Mutations in a minibinder designed against a Bacillota NAD(+) diphosphatase

The surface covered by the binder ran from the N-terminal loop of the target, an NAD(+) diphosphatase from Bacillota, across several strands to the loops bordering them. The 87-residue minibinder met it with three helices and the long loop joining the first two. All structures and changes in binding described here were computed, not measured.

Target sequence: MYCINCGTQLITKTDGIDGQVPYCPHCHKFQYPPFNSAISTVILSPDLKKILLIKQYGRKDNILVAGYVTKGENLETTLKREIKEEVNLEIKNYLYNDNQYYAPSNTLITNFIVISKNTNIRLTNEVDDAQWYPIDEALKVIKPQSLASYFLNKAVNKIKNIR

Starting binder sequence: GKLTIEELEEKLWDLFLAFAYVMRQNFGYSLYPVGEDNFTPEEYKEMLERARKKVDSSTEVPEDKKANAYRFIALLYEIIAEIEALQ

The two are predicted to dock like this:
Amino acid sequence: MYCINCGTQLITKTDGIDGQVPYCPHCHKFQYPPFNSAISTVILSPDLKKILLIKQYGRKDNILVAGYVTKGENLETTLKREIKEEVNLEIKNYLYNDNQYYAPSNTLITNFIVISKNTNIRLTNEVDDAQWYPIDEALKVIKPQSLASYFLNKAVNKIKNIR
Amino acid sequence: GKLTIEELEEKLWDLFLAFAYVMRQNFGYSLYPVGEDNFTPEEYKEMLERARKKVDSSTEVPEDKKANAYRFIALLYEIIAEIEALQ
Repeated sequence: MYCINCGTQLITKTDGIDGQVPYCPHCHKFQYPPFNSAISTVILSPDLKKILLIKQYGRKDNILVAGYVTKGENLETTLKREIKEEVNLEIKNYLYNDNQYYAPSNTLITNFIVISKNTNIRLTNEVDDAQWYPIDEALKVIKPQSLASYFLNKAVNKIKNIR
Repeated sequence: GKLTIEELEEKLWDLFLAFAYVMRQNFGYSLYPVGEDNFTPEEYKEMLERARKKVDSSTEVPEDKKANAYRFIALLYEIIAEIEALQ
């Protein structure tokens, strides 16, 4: 564990009834592990026939548009902001798909099915590639054995039941 | 003592997550893809270079916050170099 203020390796120190808690000896402060909230999205084209997949940060795998909830936001605000910031799309409709606790980063990830108003992508600094895939192709090219593939499969099953 | 590759990778991941929190809180910047892990040294370097550019261009962020971010970047590169030396 490392201090979020200065990067010094944390030690453990007794903090009353909380017991052994991470402590920064440089900052002289206890640092309770943060819990994160994030959204991820299965974005459908307006005709409901294609799904947007992206590549980010030098990785070659196809994944979903996703982002962390920031201070003062609810999930819907984060959803709209991240989709606009990453791929410059406007939301027509959205609905809840599923959620999962992602233990490696201590994050609750809430996934939404999103129907876009438009298909014109404009990439930002955070996104290396974005492409629309027919639904059956998206299922084949999504990063295998990933949280993204889990959410995509759940979403596709729900989309079929909606139509 | 000398850390194993596995122990260095765990140390790298822990420090990287702390840095991800710093980047979100102080720069409004997403360091890495949500729901992803097991990054290679090359992938870490790509993310760190993008983060460094974000810090460089953040003229609105106080200098002490920028200095802290650069410190994290330096520490992360040190661990990456240790891993590469053992491979």

Each design was made from, and compared with, the incumbent, meaning the best design up to that point.

Design 1. Mutation of glutamate 43 to tryptophan, in the binder's second helix, was predicted to be harmful. The glutamate had formed a salt bridge with target Arg59. Tryptophan lay against target Arg59 and Tyr57 and hydrogen-bonded to the latter's backbone, but the salt bridge disappeared, as did one from binder Glu36 to the same arginine. The added packing apparently could not replace charge pairing.

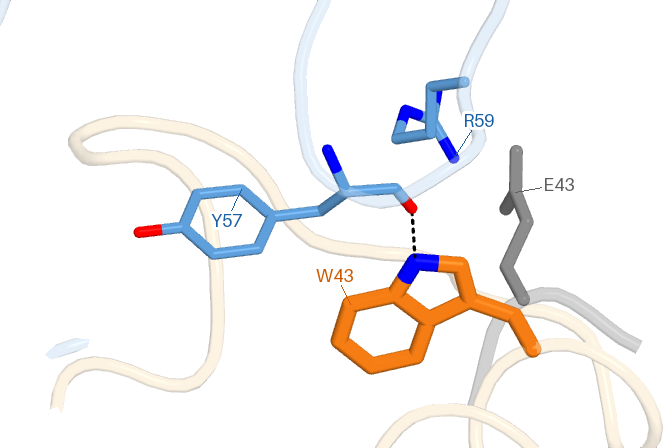
Glutamate 43 to tryptophan, with the old side chain in gray, the new one in orange, and target Tyr57 and Arg59 in blue. Only one of the repeated predictions is pictured each time, with dashes for its possible hydrogen bonds; the text counts only contacts that most of the models share.

Design 2. Changing leucine 31 to lysine, in the binder's long loop, was predicted to be neutral, and the incumbent stayed. Leucine had only grazed target Tyr57. Lysine formed salt bridges with target Glu82 and Glu85 and rested on Glu126, but also approached the positive charge of target Arg81. That repulsion, or the rearranged contacts nearby, may have offset the gains.

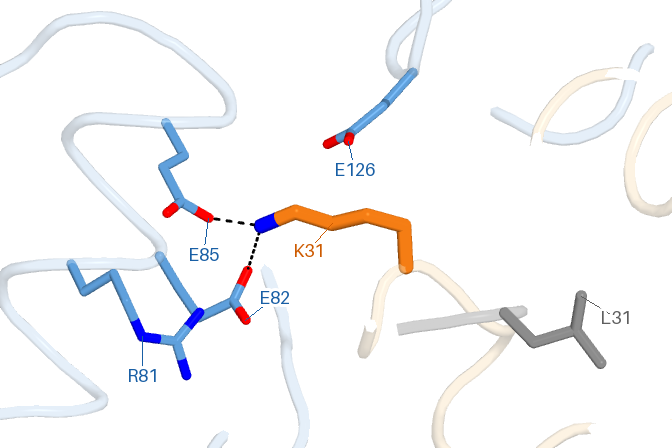
Leucine 31 to lysine near target Arg81, Glu82, Glu85 and Glu126, with the old binder superposed on the new pose.

Design 3. In the first helix, arginine 24 to valine was predicted to be deleterious. Arginine had hydrogen-bonded to target Asn36 and lain against Tyr68. Valine still met target Tyr68 and added Thr70, but its short, nonpolar side chain could not supply the hydrogen bond, a plausible source of the penalty.

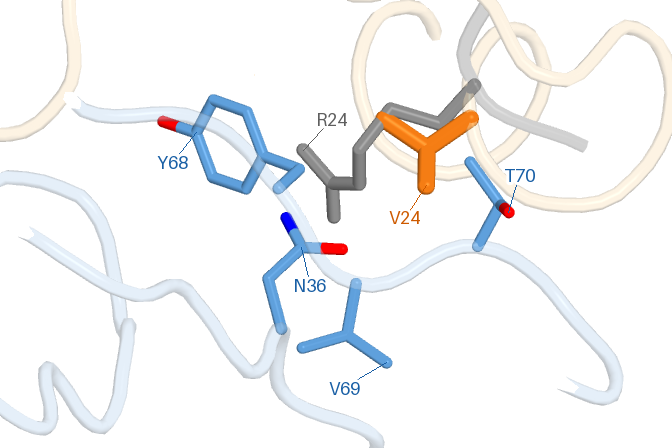
Arginine 24 to valine, with target Asn36, Tyr68, Val69 and Thr70.

Design 4. The loop mutation aspartate 37 to isoleucine was predicted to be harmful. Isoleucine preserved the backbone hydrogen bond to target Arg59 and the contact with Pro104, but gave up the hydrogen bond to target Tyr102. This suggested that the carboxylate mattered, although contacts elsewhere also shifted.

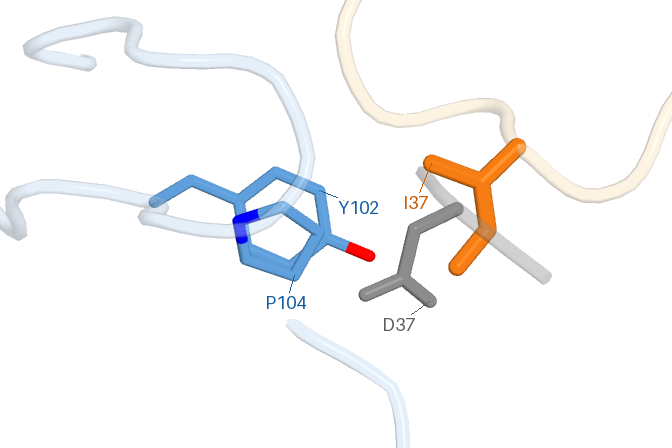
Aspartate 37 to isoleucine, beside target Tyr102 and Pro104.

Design 5. Leucine 17 to serine, in the first helix, was predicted to be deleterious. Leucine had rested on target Ser105, whereas serine made no consistent contact. Binder Ala18 and Phe72 also lost touch with target Tyr2 and Cys6, respectively, so the smaller residue may have loosened the wider fit.

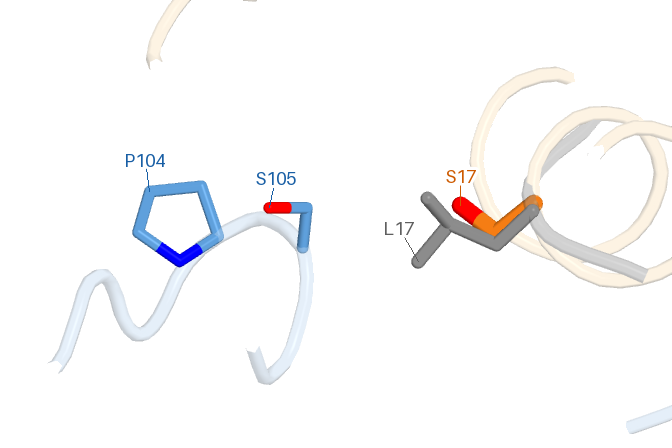
Leucine 17 to serine, with target Pro104 and Ser105.

Design 6. Together, arginine 24 to tyrosine, glutamate 36 to asparagine and arginine 50 to methionine were predicted to be strongly harmful. In the incumbent, Arg24 had bonded to target Asn36, loop residue Glu36 had paired with target Arg59 and Lys143, and second-helix Arg50 had engaged target Tyr57, Asn125 and Asp128. The mutant could not be placed reliably on the target, leaving its contacts unknown. Removing several polar anchors was a likely cause, but the large effect could not be assigned to one mutation.

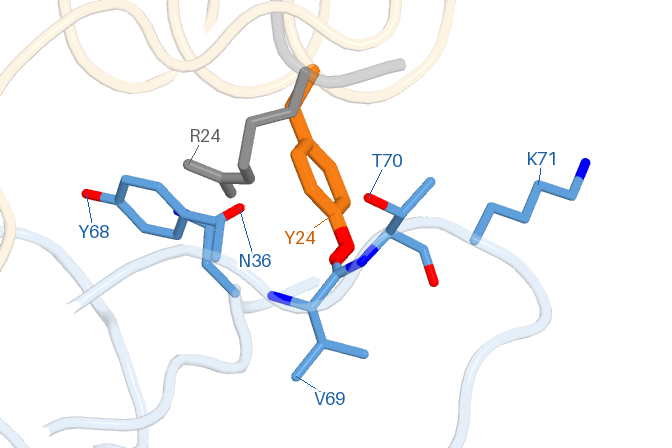
Arginine 24 to tyrosine, with target Asn36 and Tyr68 through Lys71.

Design 7. Mutating phenylalanine 72 to leucine, in the third helix, was predicted to be deleterious. The ring had covered Ile4, Cys6 and Gly7 in the target's N-terminal loop. Leucine reached only Gly7 and, though also hydrophobic, was probably too small to span this patch.

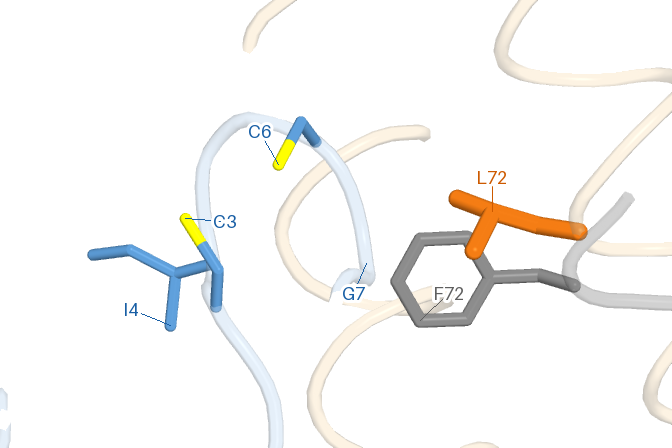
Phenylalanine 72 to leucine, with target Cys3, Ile4, Cys6 and Gly7.

Design 8. Leucine 31 to asparagine was predicted to be beneficial, and this design became the incumbent. Where leucine had brushed target Tyr57, asparagine settled against target Glu126. The binder loop also exchanged hydrogen bonds: Ser30 moved from target Tyr57 to Glu82, Tyr32 left target Tyr68 for a backbone bond to Tyr57, and Pro33 gained a backbone bond to target Tyr68. An uncharged residue smaller than leucine may have suited this mixed-charge surface. Lysine had produced several of the same shifts, so those alone did not explain the gain.

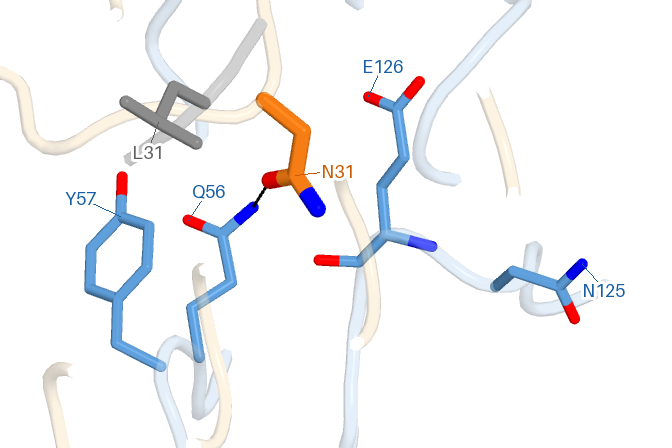
Leucine 31 to asparagine near target Gln56, Tyr57, Asn125 and Glu126, with the old binder superposed on the new pose.

Design 9. At the next loop position, tyrosine 32 to leucine was predicted to be harmful. The backbone hydrogen bond to target Tyr57 was lost, and leucine only skimmed target Tyr57 and Tyr68. With Asn31 as its neighbour, the aromatic side chain may have helped position the binder's backbone.

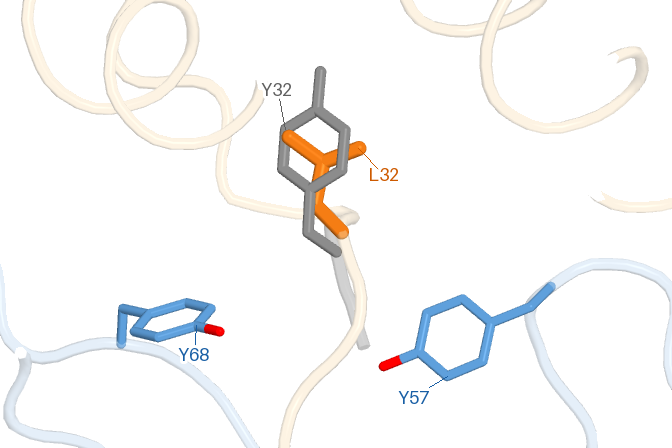
Tyrosine 32 to leucine, with target Tyr57 and Tyr68.

Design 10. The third-helix mutation leucine 75 to methionine was predicted to be harmless, but offered no advantage and was not kept. Methionine made fuller contact with target Gly7, while binder Phe72 traded target Ile4 for Cys6. Packing seemed to have been redistributed without a net gain.

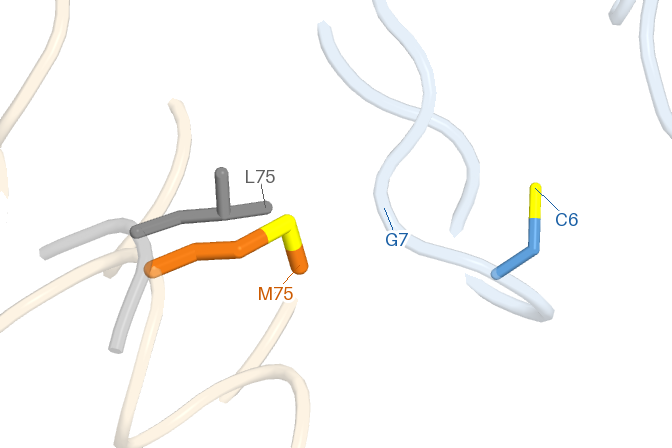
Leucine 75 to methionine, beside target Cys6 and Gly7.

Design 11. Changing leucine 17 to tyrosine was predicted to be deleterious. Both residues lay against target Ser105, and the contacts did not explain the difference. Taken with the serine result, this suggested a preference for a medium-sized nonpolar side chain.

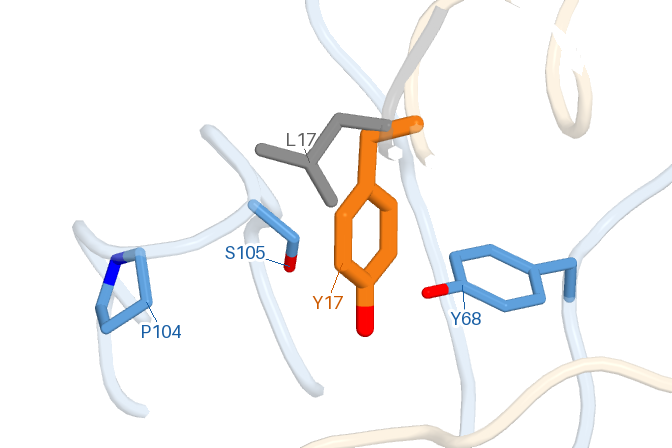
Leucine 17 to tyrosine, with target Tyr68, Pro104 and Ser105.

Design 12. Glutamate 43 to tyrosine was predicted to be harmful. The ring contacted target Tyr57 and Arg59, but the salt bridge to that arginine vanished, along with the backbone hydrogen bonds made to it by binder Asp37 and Asn38. As with tryptophan, aromatic bulk appeared a poor substitute for negative charge.

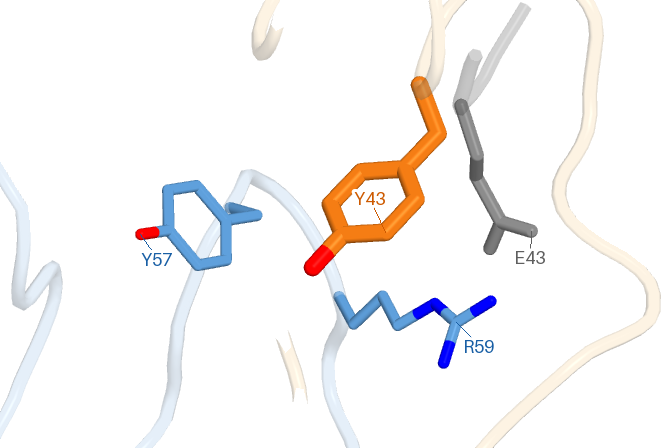
Glutamate 43 to tyrosine, with target Tyr57 and Arg59.

Design 13. Within the long loop, glycine 35 to phenylalanine was predicted to be severely deleterious. Glycine had made only marginal contact in the incumbent. Phenylalanine pressed against target Ser40, Leu64, Ala66, Ile109, Leu147 and Ala148 and formed a backbone hydrogen bond to Tyr102, while binder Phe72 lost target Ile4. The extensive new packing did not account for the outcome. Crowding, or loss of a backbone shape accessible to glycine, may have been responsible.

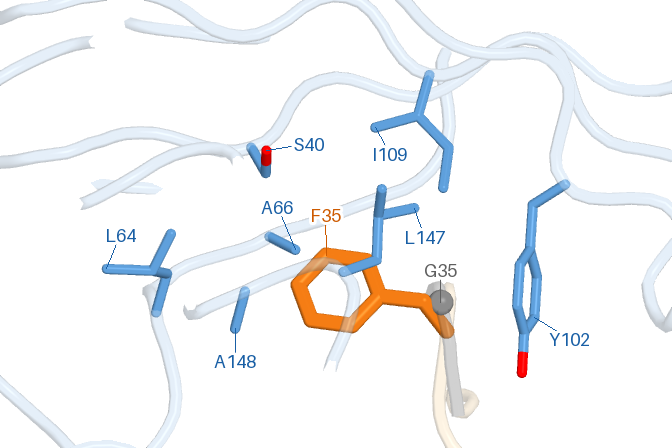
Glycine 35 to phenylalanine, among target Ser40, Leu64, Ala66, Tyr102, Ile109, Leu147 and Ala148.

Design 14. On its own, glutamate 36 to asparagine was predicted to be harmful. Salt bridges with target Arg59 and Lys143 gave way to a hydrogen bond with that lysine and a backbone bond to target Tyr102. A neutral amide presumably complemented this basic patch less well than a carboxylate.

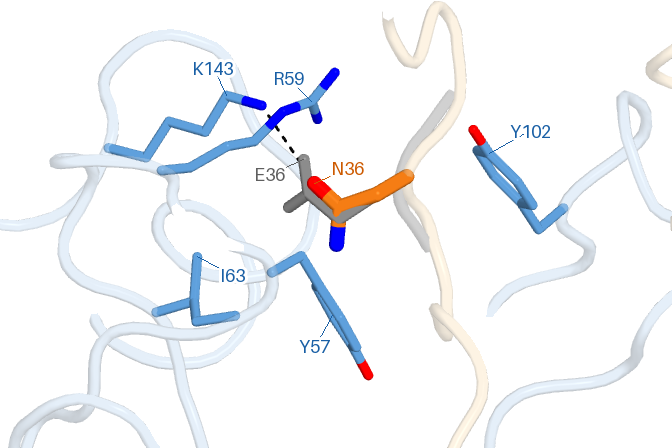
Glutamate 36 to asparagine, with target Tyr57, Arg59, Ile63, Tyr102 and Lys143.

Design 15. Valine 22 to phenylalanine, in the first helix, was predicted to be helpful and joined Asn31 in the incumbent. Valine had touched only target Ile4, whereas the ring extended to Asn5 as well. Binder Leu15 and Ala18 gained contacts with target Gly7 and Ile4, respectively, and binder Lys65 hydrogen-bonded to target Asn5. The larger residue probably seated the target's N-terminal loop more snugly against the first and third helices.

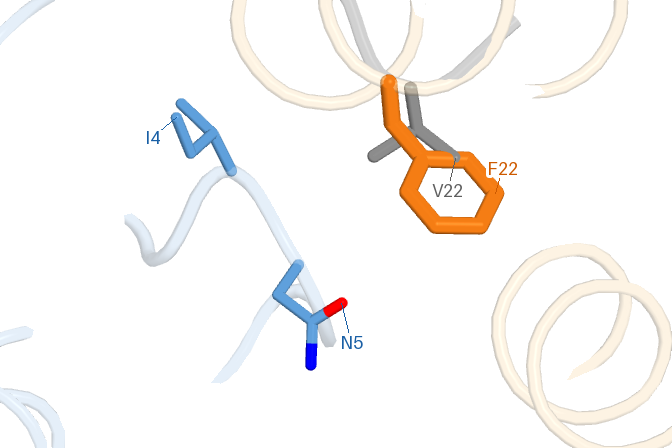
Valine 22 to phenylalanine, beside target Ile4 and Asn5.

Design 16. The combination of asparagine 31 to alanine, tyrosine 32 to leucine and arginine 71 to asparagine was predicted to be beneficial and became the incumbent. Binder Ala31 gave up target Glu126, which binder Tyr29 now contacted. Position 32 switched its backbone hydrogen bond from target Tyr57 to Tyr68, and binder Ser30 regained its bond to target Tyr57. In the third helix, Asn71 lacked the arginine's hydrogen bonds to target Cys6 and Thr8. No single mutation could be credited. Since Leu32 alone had been predicted to be harmful, its effect may have depended on its neighbours, or been outweighed by the other mutations.

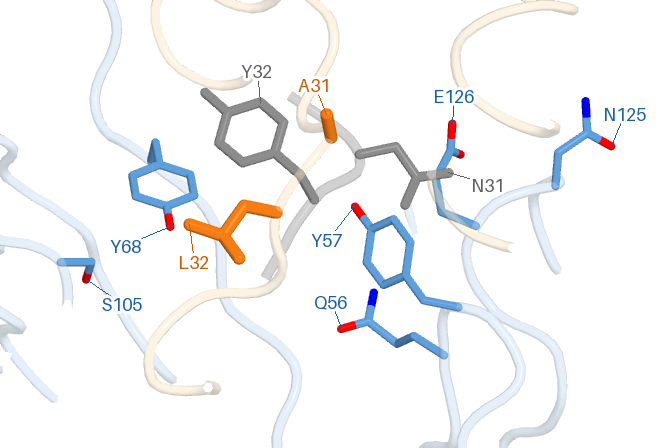
Tyrosine 32 to leucine and asparagine 31 to alanine, with target Gln56, Tyr57, Tyr68, Ser105, Asn125 and Glu126.

Design 16 was the best overall, carrying Phe22, Ala31, Leu32 and Asn71 in place of the starting residues. Its interface was modelled with confidence, and it was predicted to bind far better than the starting design.

Final binder sequence: GKLTIEELEEKLWDLFLAFAYFMRQNFGYSALPVGEDNFTPEEYKEMLERARKKVDSSTEVPEDKKANAYNFIALLYEIIAEIEALQ

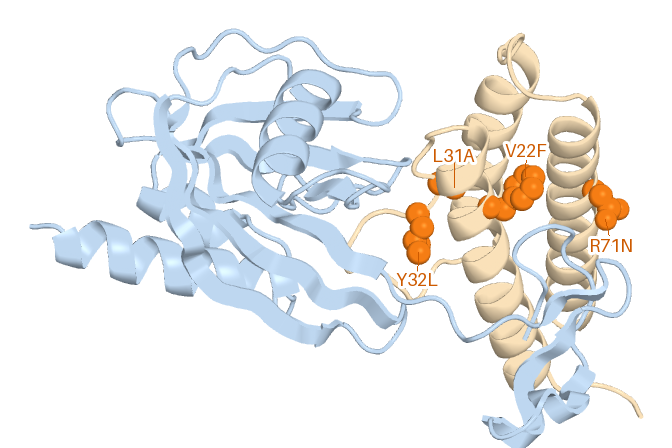
The final complex, with the target in pale blue, the binder in pale orange, and side chains that differ from the start as orange spheres.

Overall, the predictions favored aromatic residues at binder positions 22 and 72 against the target's N-terminal loop, and medium-sized Leu17 against target Ser105. They favored acidic residues at binder positions 36 and 43 facing the basic patch of target Arg59 and Lys143, with hydrogen bonds from binder Asp37 to target Tyr102 and from binder Arg24 to target Asn36. Binder Val34, on the target's strands, and Arg50, paired with target Asp128, also carried the modelled interface, though neither was varied alone. Binder positions 31 and 32 appeared best chosen together, with a small, uncharged residue at 31. The predictions disfavored bulk at binder Gly35, shrinking the hydrophobic residues at 17 and 72, and trading salt bridges for aromatic packing or neutral hydrogen bonds.